Designing a minibinder for a Streptomyces tail assembly chaperone

This site on a Streptomyces tail assembly chaperone poses a problem of mixed chemistry. Its helices and loops place aliphatic and aromatic side chains, which favor burial, beside arginines and glutamates, which need water or a polar partner. The binder facing it is a 94-residue minibinder with two helices.

Target sequence: MAEALRDGRGGILGLVRLLSEYGEAVEADLRETYGVRLGDLFARDAGGRPLLTWRELSSYVRQLPARARTRLAMGETDGVWGLQEHLQALTIDELRVANWQRANEGVKQSKQTKPPAPLTRPGVGRGRDKNSPERIAKRKAALERAADRRRAIAAGEIT

Starting binder sequence: MSAEEFEEKLERDEEFLLQEFFRPLRKLAEEFEEAEEKIREEFGDDDDDDDDEEYEEALEEIEERIEERLDEIQEEFFEARFELYAERIEEFLD

All structures and outcomes here are computed, by modelling each complex and assessing its interface, and none is measured. Each design makes substitutions in the template, meaning the best binder so far, and is compared with it.

1. Does p.Gln19Gly tend to improve or spoil binding to the target? Prediction: It seems to do neither. Gln19, in binder helix 1, only grazes target Glu24, and glycine has no lasting contact. The binder shifts, bringing its Glu63, Gln74 and Arg81 against target Ile12, Trp54 and Ala43, respectively, but with no net benefit. The starting binder remains the template.

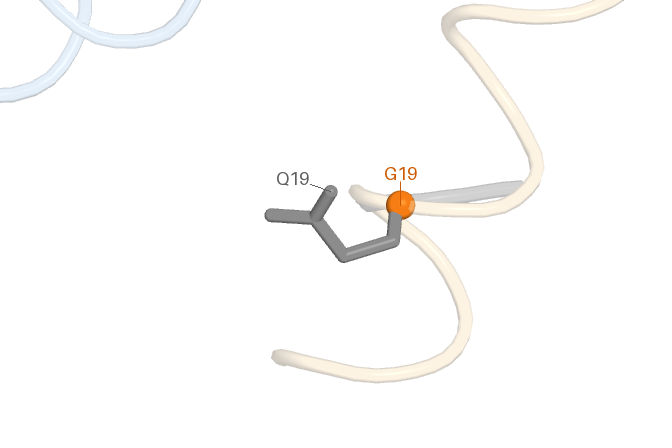
The p.Gln19Gly site, with the old binder overlaid on the new pose, the old residue gray and the new one orange; target residues, blue in close-ups, are too distant to appear. The close-ups each come from a single predicted structure, whose polar contacts are dashed; only those that persist from model to model count as bonds in the text.

2. Compared with the template, does p.Glu11Asp + p.Leu70Phe + p.Phe78Lys improve binding? Prediction: No, binding is on a par. In binder helix 1, the shorter Asp11 loses the salt bridge to target Arg37. In helix 2, Phe70 covers target Ile12, Val16 and Trp54 as leucine does. Lys78 still lies against target Phe42 and Arg44 and adds Pro50, but puts a positive charge near that arginine. Elsewhere, contacts with target Trp54 are rearranged and binder Glu67 pairs with target Arg55. Gains and losses may cancel, and the template stays.

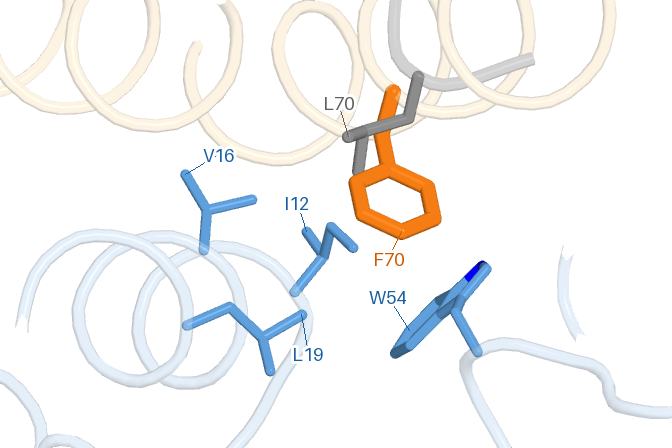
The p.Leu70Phe substitution with target Ile12, Val16, Leu19 and Trp54.

3. Say we engineer p.Leu25Met into the binder. Gain, loss, or no real change in binding? Prediction: Gain. Both side chains reach from helix 1 to target Leu19. With methionine the pose adjusts, so that binder Phe21 also meets target Leu19 and binder Gln74 settles against target Pro50 and Trp54. A flexible, unbranched side chain may let both helices seat better while preserving the nonpolar contact. This design becomes the template.

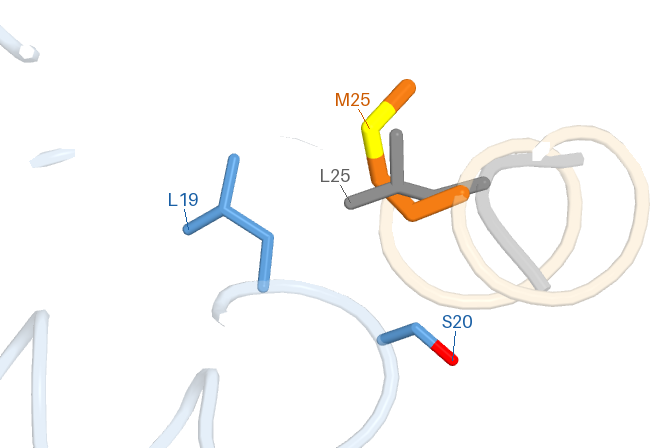
The p.Leu25Met substitution beside target Leu19 and Ser20, with the old binder overlaid on the new pose.

4. Is p.Glu63Val likely to be harmful to binding? Prediction: No, likely neutral. Glutamate and valine at this helix 2 position both rest against target Leu13, although the pose moves. The carbon portion of glutamate may already supply what this contact needs, leaving little for a nonpolar replacement to add. The template keeps Glu63.

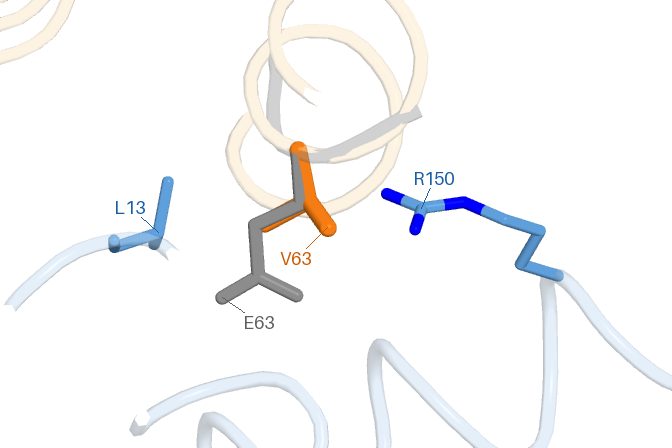
An overlay of p.Glu63Val on the new pose, with target Leu13 and Arg150.

5. Does p.Glu53Ile tend to strengthen or weaken binding? Prediction: Apparently neither. Glu53, in binder helix 2, lies against target Arg149 and Arg150, whereas isoleucine finds no stable partner in the altered pose. That contact therefore appears dispensable, despite bringing opposite charges together. The substitution is not kept.

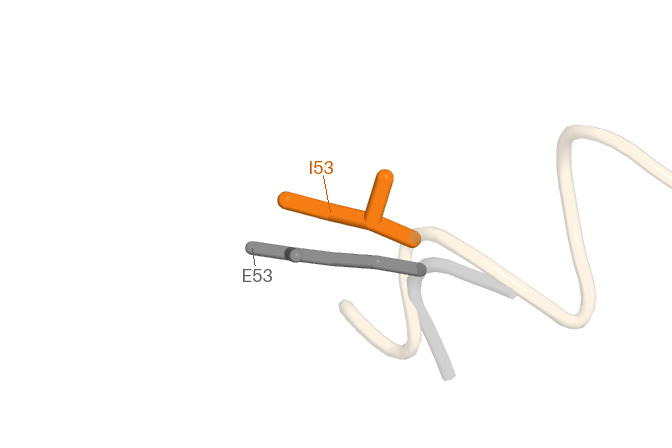
An overlay of p.Glu53Ile, with no target residue near enough to draw.

6. Does the p.Asp50Trp version bind better than the template? Prediction: No, binding is comparable. The pose changes, but neither aspartate nor tryptophan at this helix 2 position holds a contact with the target. A large aromatic ring presumably offers little without a surface to cover. The template is unchanged.

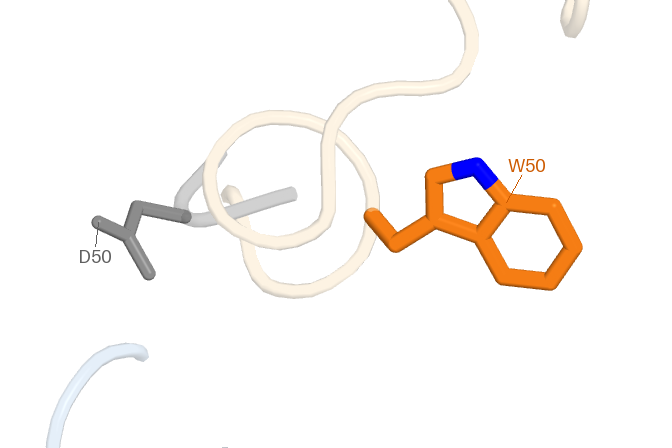
An overlay of p.Asp50Trp, with the target out of drawing range.

7. Say we put p.Asp50Pro into the binder. Gain, loss, or no real change? Prediction: No real change. Proline, like aspartate, stays clear of the target, while a shift in pose brings binder Met25 against target Ser20. Proline often disrupts helices, but may be tolerated this near the beginning of helix 2. Asp50 stays in the template.

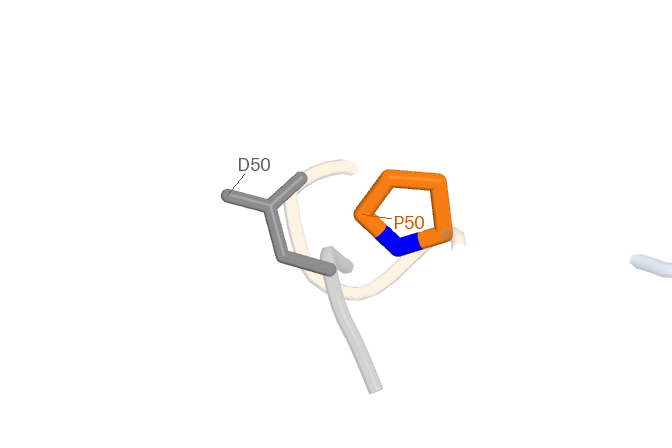
An overlay of p.Asp50Pro, with no target residue close enough to show.

8. Is p.Asp13Asn + p.Glu56Asn + p.Phe78Tyr likely to harm binding? Prediction: No, likely neutral. Binder position 13, in helix 1, has no regular partner before or after. In helix 2, Asn56 gives up a glancing contact with target Leu143, and Tyr78 preserves the ring's packing against target Phe42 and Arg44. The pose shifts and binder Phe22 reaches target Glu24, but the interface chemistry changes little. None of these substitutions is adopted here.

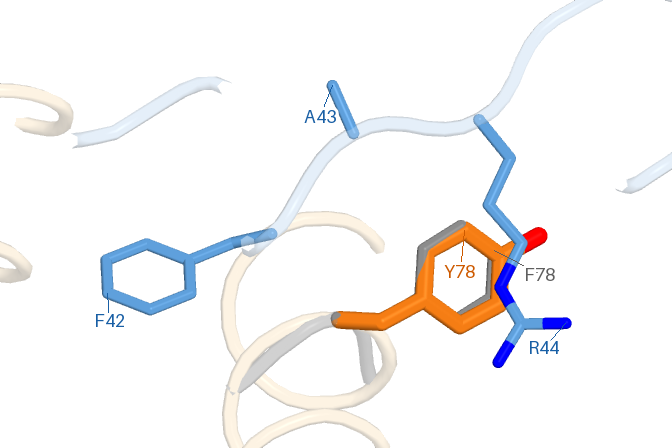
The p.Phe78Tyr substitution with target Phe42, Ala43 and Arg44.

9. Does p.Leu28Gly + p.Phe32Val + p.Glu36Tyr tend to improve or spoil binding? Prediction: It tends to spoil it severely. Along helix 1 of the template, Leu28 meets target Val16, Phe32 covers target Leu13 and Arg17, and Glu36 forms a salt bridge with that arginine. The new binder cannot be placed reliably, so its contacts are unknown. Lost nonpolar bulk, a lost charge pair and a helix loosened by glycine are all plausible causes, which this design cannot separate. The template stands.

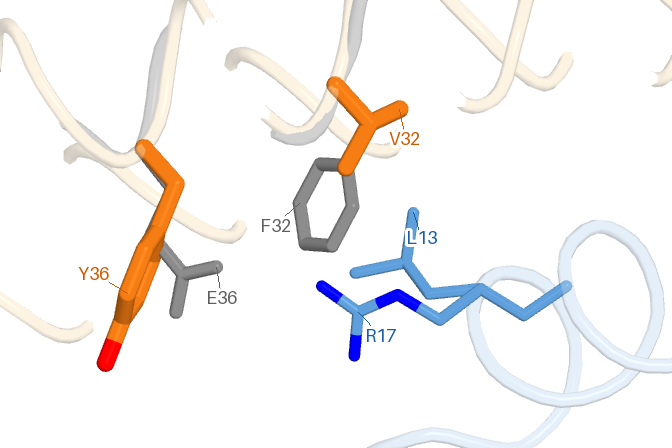
The p.Phe32Val + p.Glu36Tyr substitutions laid onto the earlier design's pose, with target Leu13 and Arg17.

10. Compared with the template, does p.Phe32Ile + p.Glu67Met + p.Phe78Tyr improve binding? Prediction: Yes, binding improves. In helix 1, Ile32 keeps target Leu13 and trades target Arg17 for Val16. In helix 2, Met67 replaces a charged side chain against target Ile12, and Tyr78 retains target Phe42 and Arg44. As the pose adjusts, binder Ile62 gains target Leu13 and binder Leu28 leaves target Val16. A better match to this aliphatic patch is a reasonable inference, especially as Tyr78 also occurs in neutral design 8, but no substitution is isolated. All three join Met25 in the new template.

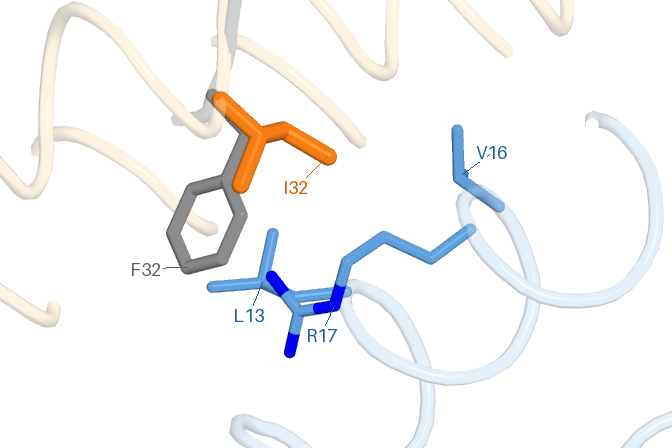
An overlay of p.Phe32Ile on the new pose, with target Leu13, Val16 and Arg17.

11. Suppose we introduce p.Glu75Tyr. Gain, loss, or no real change in binding? Prediction: No real change. Glu75, in binder helix 2, forms a salt bridge with Arg44 in a target loop, and tyrosine lies against that residue instead. Arginine can partner either a carboxylate or an aromatic ring, so one interaction may compensate for the other. The template retains glutamate.

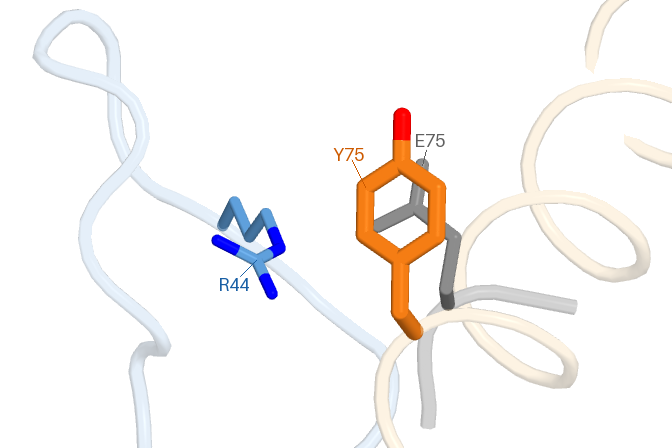
The p.Glu75Tyr substitution beside target Arg44.

12. Is p.Asp45Asn likely to be harmful to binding? Prediction: No, likely neutral. This position lies in the loop between the binder's helices, where neither residue engages the target. Removing its negative charge seems to matter little, and the template stays as it is.

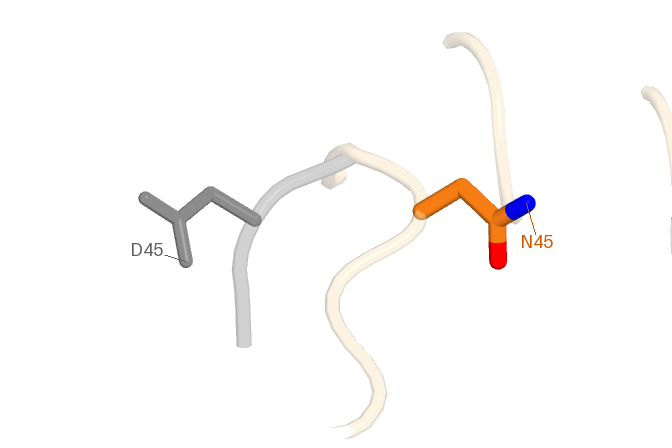
An overlay of p.Asp45Asn, with no target residue within drawing distance.

13. Does p.Asp94Ser tend to help or hinder binding? Prediction: It seems to do neither. The binder's last residue sits beyond helix 2 and has no persistent target contact as either aspartate or serine, which probably explains the indifference. The substitution is not carried forward.

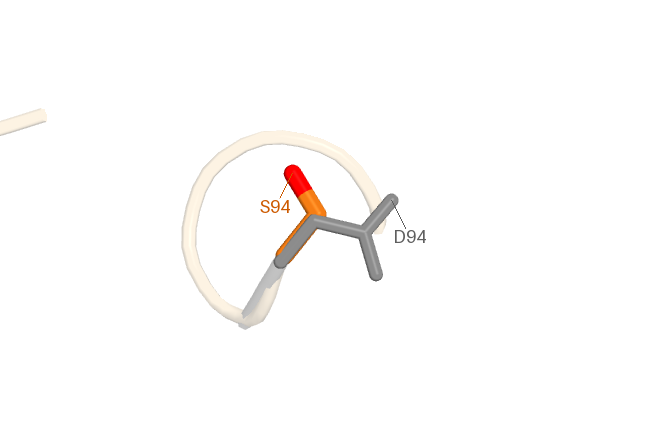
An overlay of p.Asp94Ser, with the target too distant to draw.

14. Does the p.Phe22Gly + p.Glu36Asn + p.Gly44Lys version bind better than the template? Prediction: No, binding declines sharply. In helix 1, Phe22 covers target Gly23 and Leu38, contacts that glycine loses. Asn36 gives up the salt bridge to target Arg17 and merely brushes target Leu5, while binder loop position 44 remains out of contact. In the shifted pose, binder Leu28 regains target Val16, but binder Leu18 leaves target Glu27 and binder Gln19 loses a hydrogen bond that the template makes to target Glu24. The missing ring and charge pair are the likeliest causes, in unknown proportions. The template is retained.

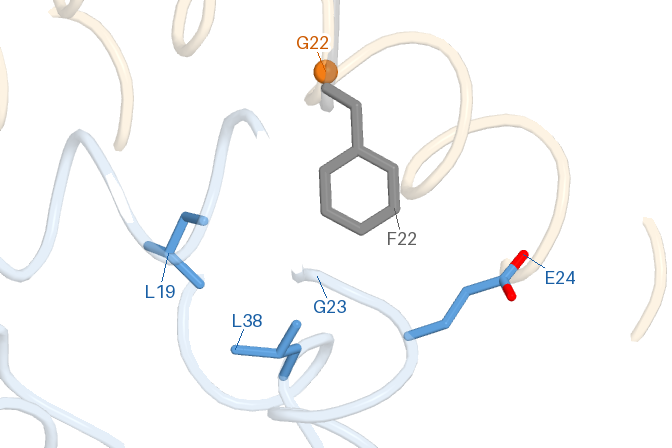
The p.Phe22Gly substitution with target Leu19, Gly23, Glu24 and Leu38.

15. Say we engineer p.Glu56Asn on its own. Gain, loss, or no real change? Prediction: No real change. In this template, Glu56 of helix 2 has no settled partner, whereas asparagine forms a hydrogen bond with target Arg9. Such a bond may do little more than replace bonds to water. The template keeps Glu56.

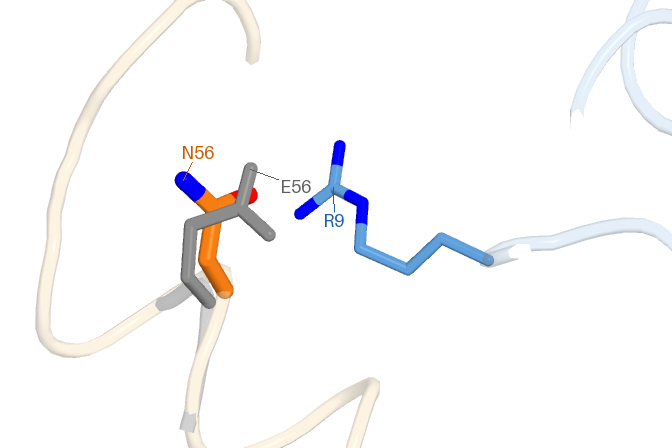
An overlay of p.Glu56Asn on the new pose, with target Arg9.

16. Is p.Phe22Gly + p.Glu63Ala + p.Phe77Leu likely to harm binding? Prediction: Yes, likely harmful. Binder Gly22 again loses target Gly23 and Leu38. In helix 2, Ala63 keeps target Leu13 and adds Arg9, and Leu77 still meets target Phe42. The pose moves, giving binder Arg81 a hydrogen bond to the backbone of target Gly39 but separating binder Leu18 and Gln19 from target Glu27 and Glu24. Since the other substituted positions keep their partners, losing the Phe22 ring is the leading explanation, though unproven. The design is set aside.

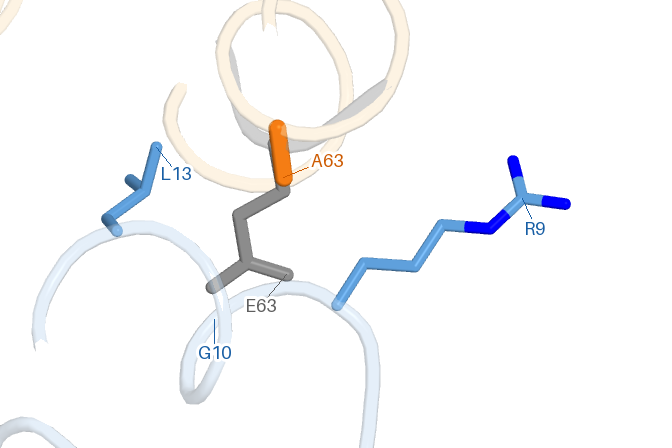
An overlay of p.Glu63Ala on the new pose, with target Arg9, Gly10 and Leu13.

17. Does p.Glu7Arg tend to improve or spoil binding? Prediction: It appears to do neither. The substitution reverses a charge early in binder helix 1, but neither side chain maintains contact with the target, so both probably face water. The template does not change.

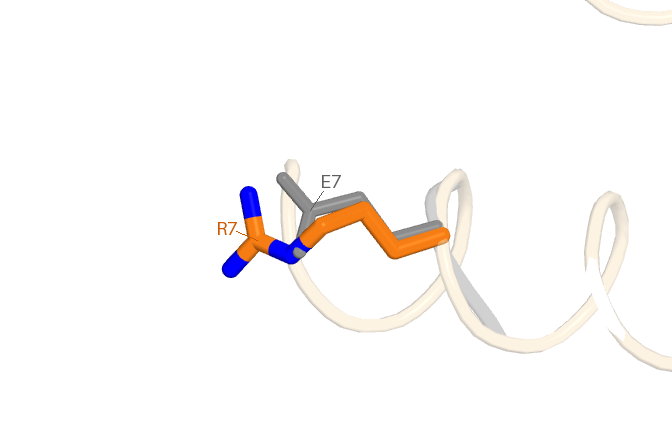
An overlay of p.Glu7Arg, with no target residue near enough to appear.

18. Compared with the template, does p.Leu18Lys + p.Phe22Gln + p.Glu63Gln improve binding? Prediction: No, binding declines. In helix 1, Lys18 gains a salt bridge to target Glu27 but loses target Leu38. Gln22 exchanges packing against target Gly23 and Leu38 for a hydrogen bond to the backbone of target Leu19. In helix 2, Gln63 keeps target Leu13. The bond from binder Gln19 to target Glu24 also disappears. The new polar contacts seemingly fail to repay the uncovering of target Leu38, although no one substitution can be blamed. The template stays.

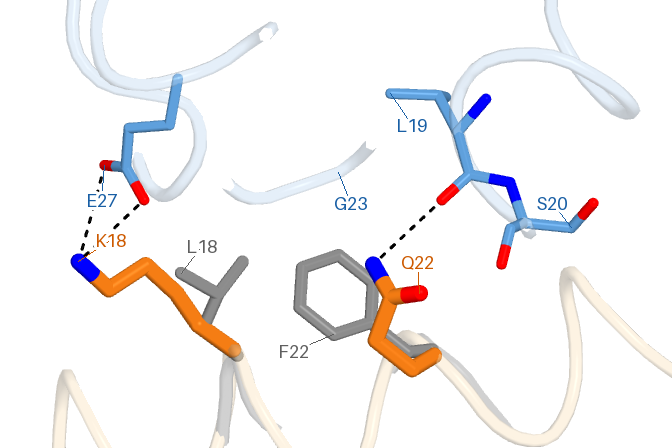
An overlay of p.Leu18Lys + p.Phe22Gln on the new pose, with target Leu19, Ser20, Gly23 and Glu27.

The best binder overall is design 10, carrying p.Leu25Met + p.Phe32Ile + p.Glu67Met + p.Phe78Tyr. Its predicted binding is far better than that of the starting binder, and its interface is modelled with confidence.

Final binder sequence: MSAEEFEEKLERDEEFLLQEFFRPMRKLAEEIEEAEEKIREEFGDDDDDDDDEEYEEALEEIEERIMERLDEIQEEFYEARFELYAERIEEFLD

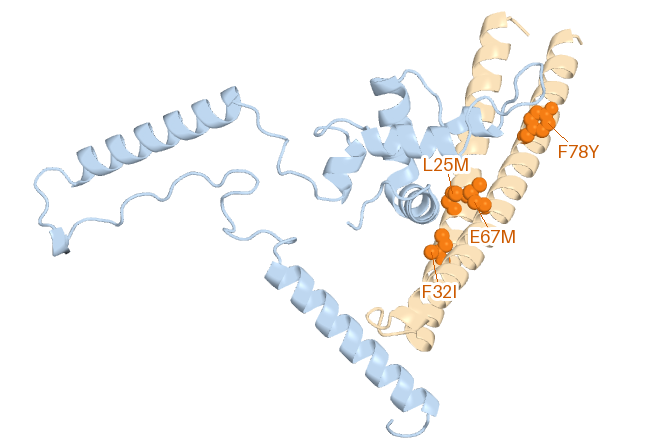
The whole final complex, with the target pale blue, the binder pale orange and the side chains that differ from the start as orange spheres.

For this target, the predictions favor broad nonpolar coverage from both binder helices. On helix 1, that means Leu18 and the Phe22 ring over target Leu38, with the ring probably using the room left by target Gly23. Aromatic Phe21 meets target Leu19, Leu41, Phe42 and Trp54, though it is never varied. Flexible Met25, against target Leu19 and Ser20, is the only substitution with a predicted benefit on its own. Binder Ile32 and Met67, facing target Ile12, Leu13 and Val16, are favored as a set with Tyr78.

On helix 2, the favored arrangement has a large nonpolar residue at position 70 against target Val16 and Trp54, and Phe77 and Tyr78 against target Phe42. Binder Gln74, also never varied, forms hydrogen bonds to target Trp54 and the backbone of target Leu41 and Leu52. Binder positions 63, 75 and 78 appear to tolerate quite different side chains.

Among the charge pairs, binder Glu36 with target Arg17 looks the most worth keeping, since both of the largest predicted losses replace that glutamate, albeit alongside other substitutions. With the same caveat, the predictions disfavor glycine at binder positions 22 and 28, and polar replacements for binder Leu18 and Phe22. They offer little reward for an isolated extra hydrogen bond or for changing residues that do not reach the target.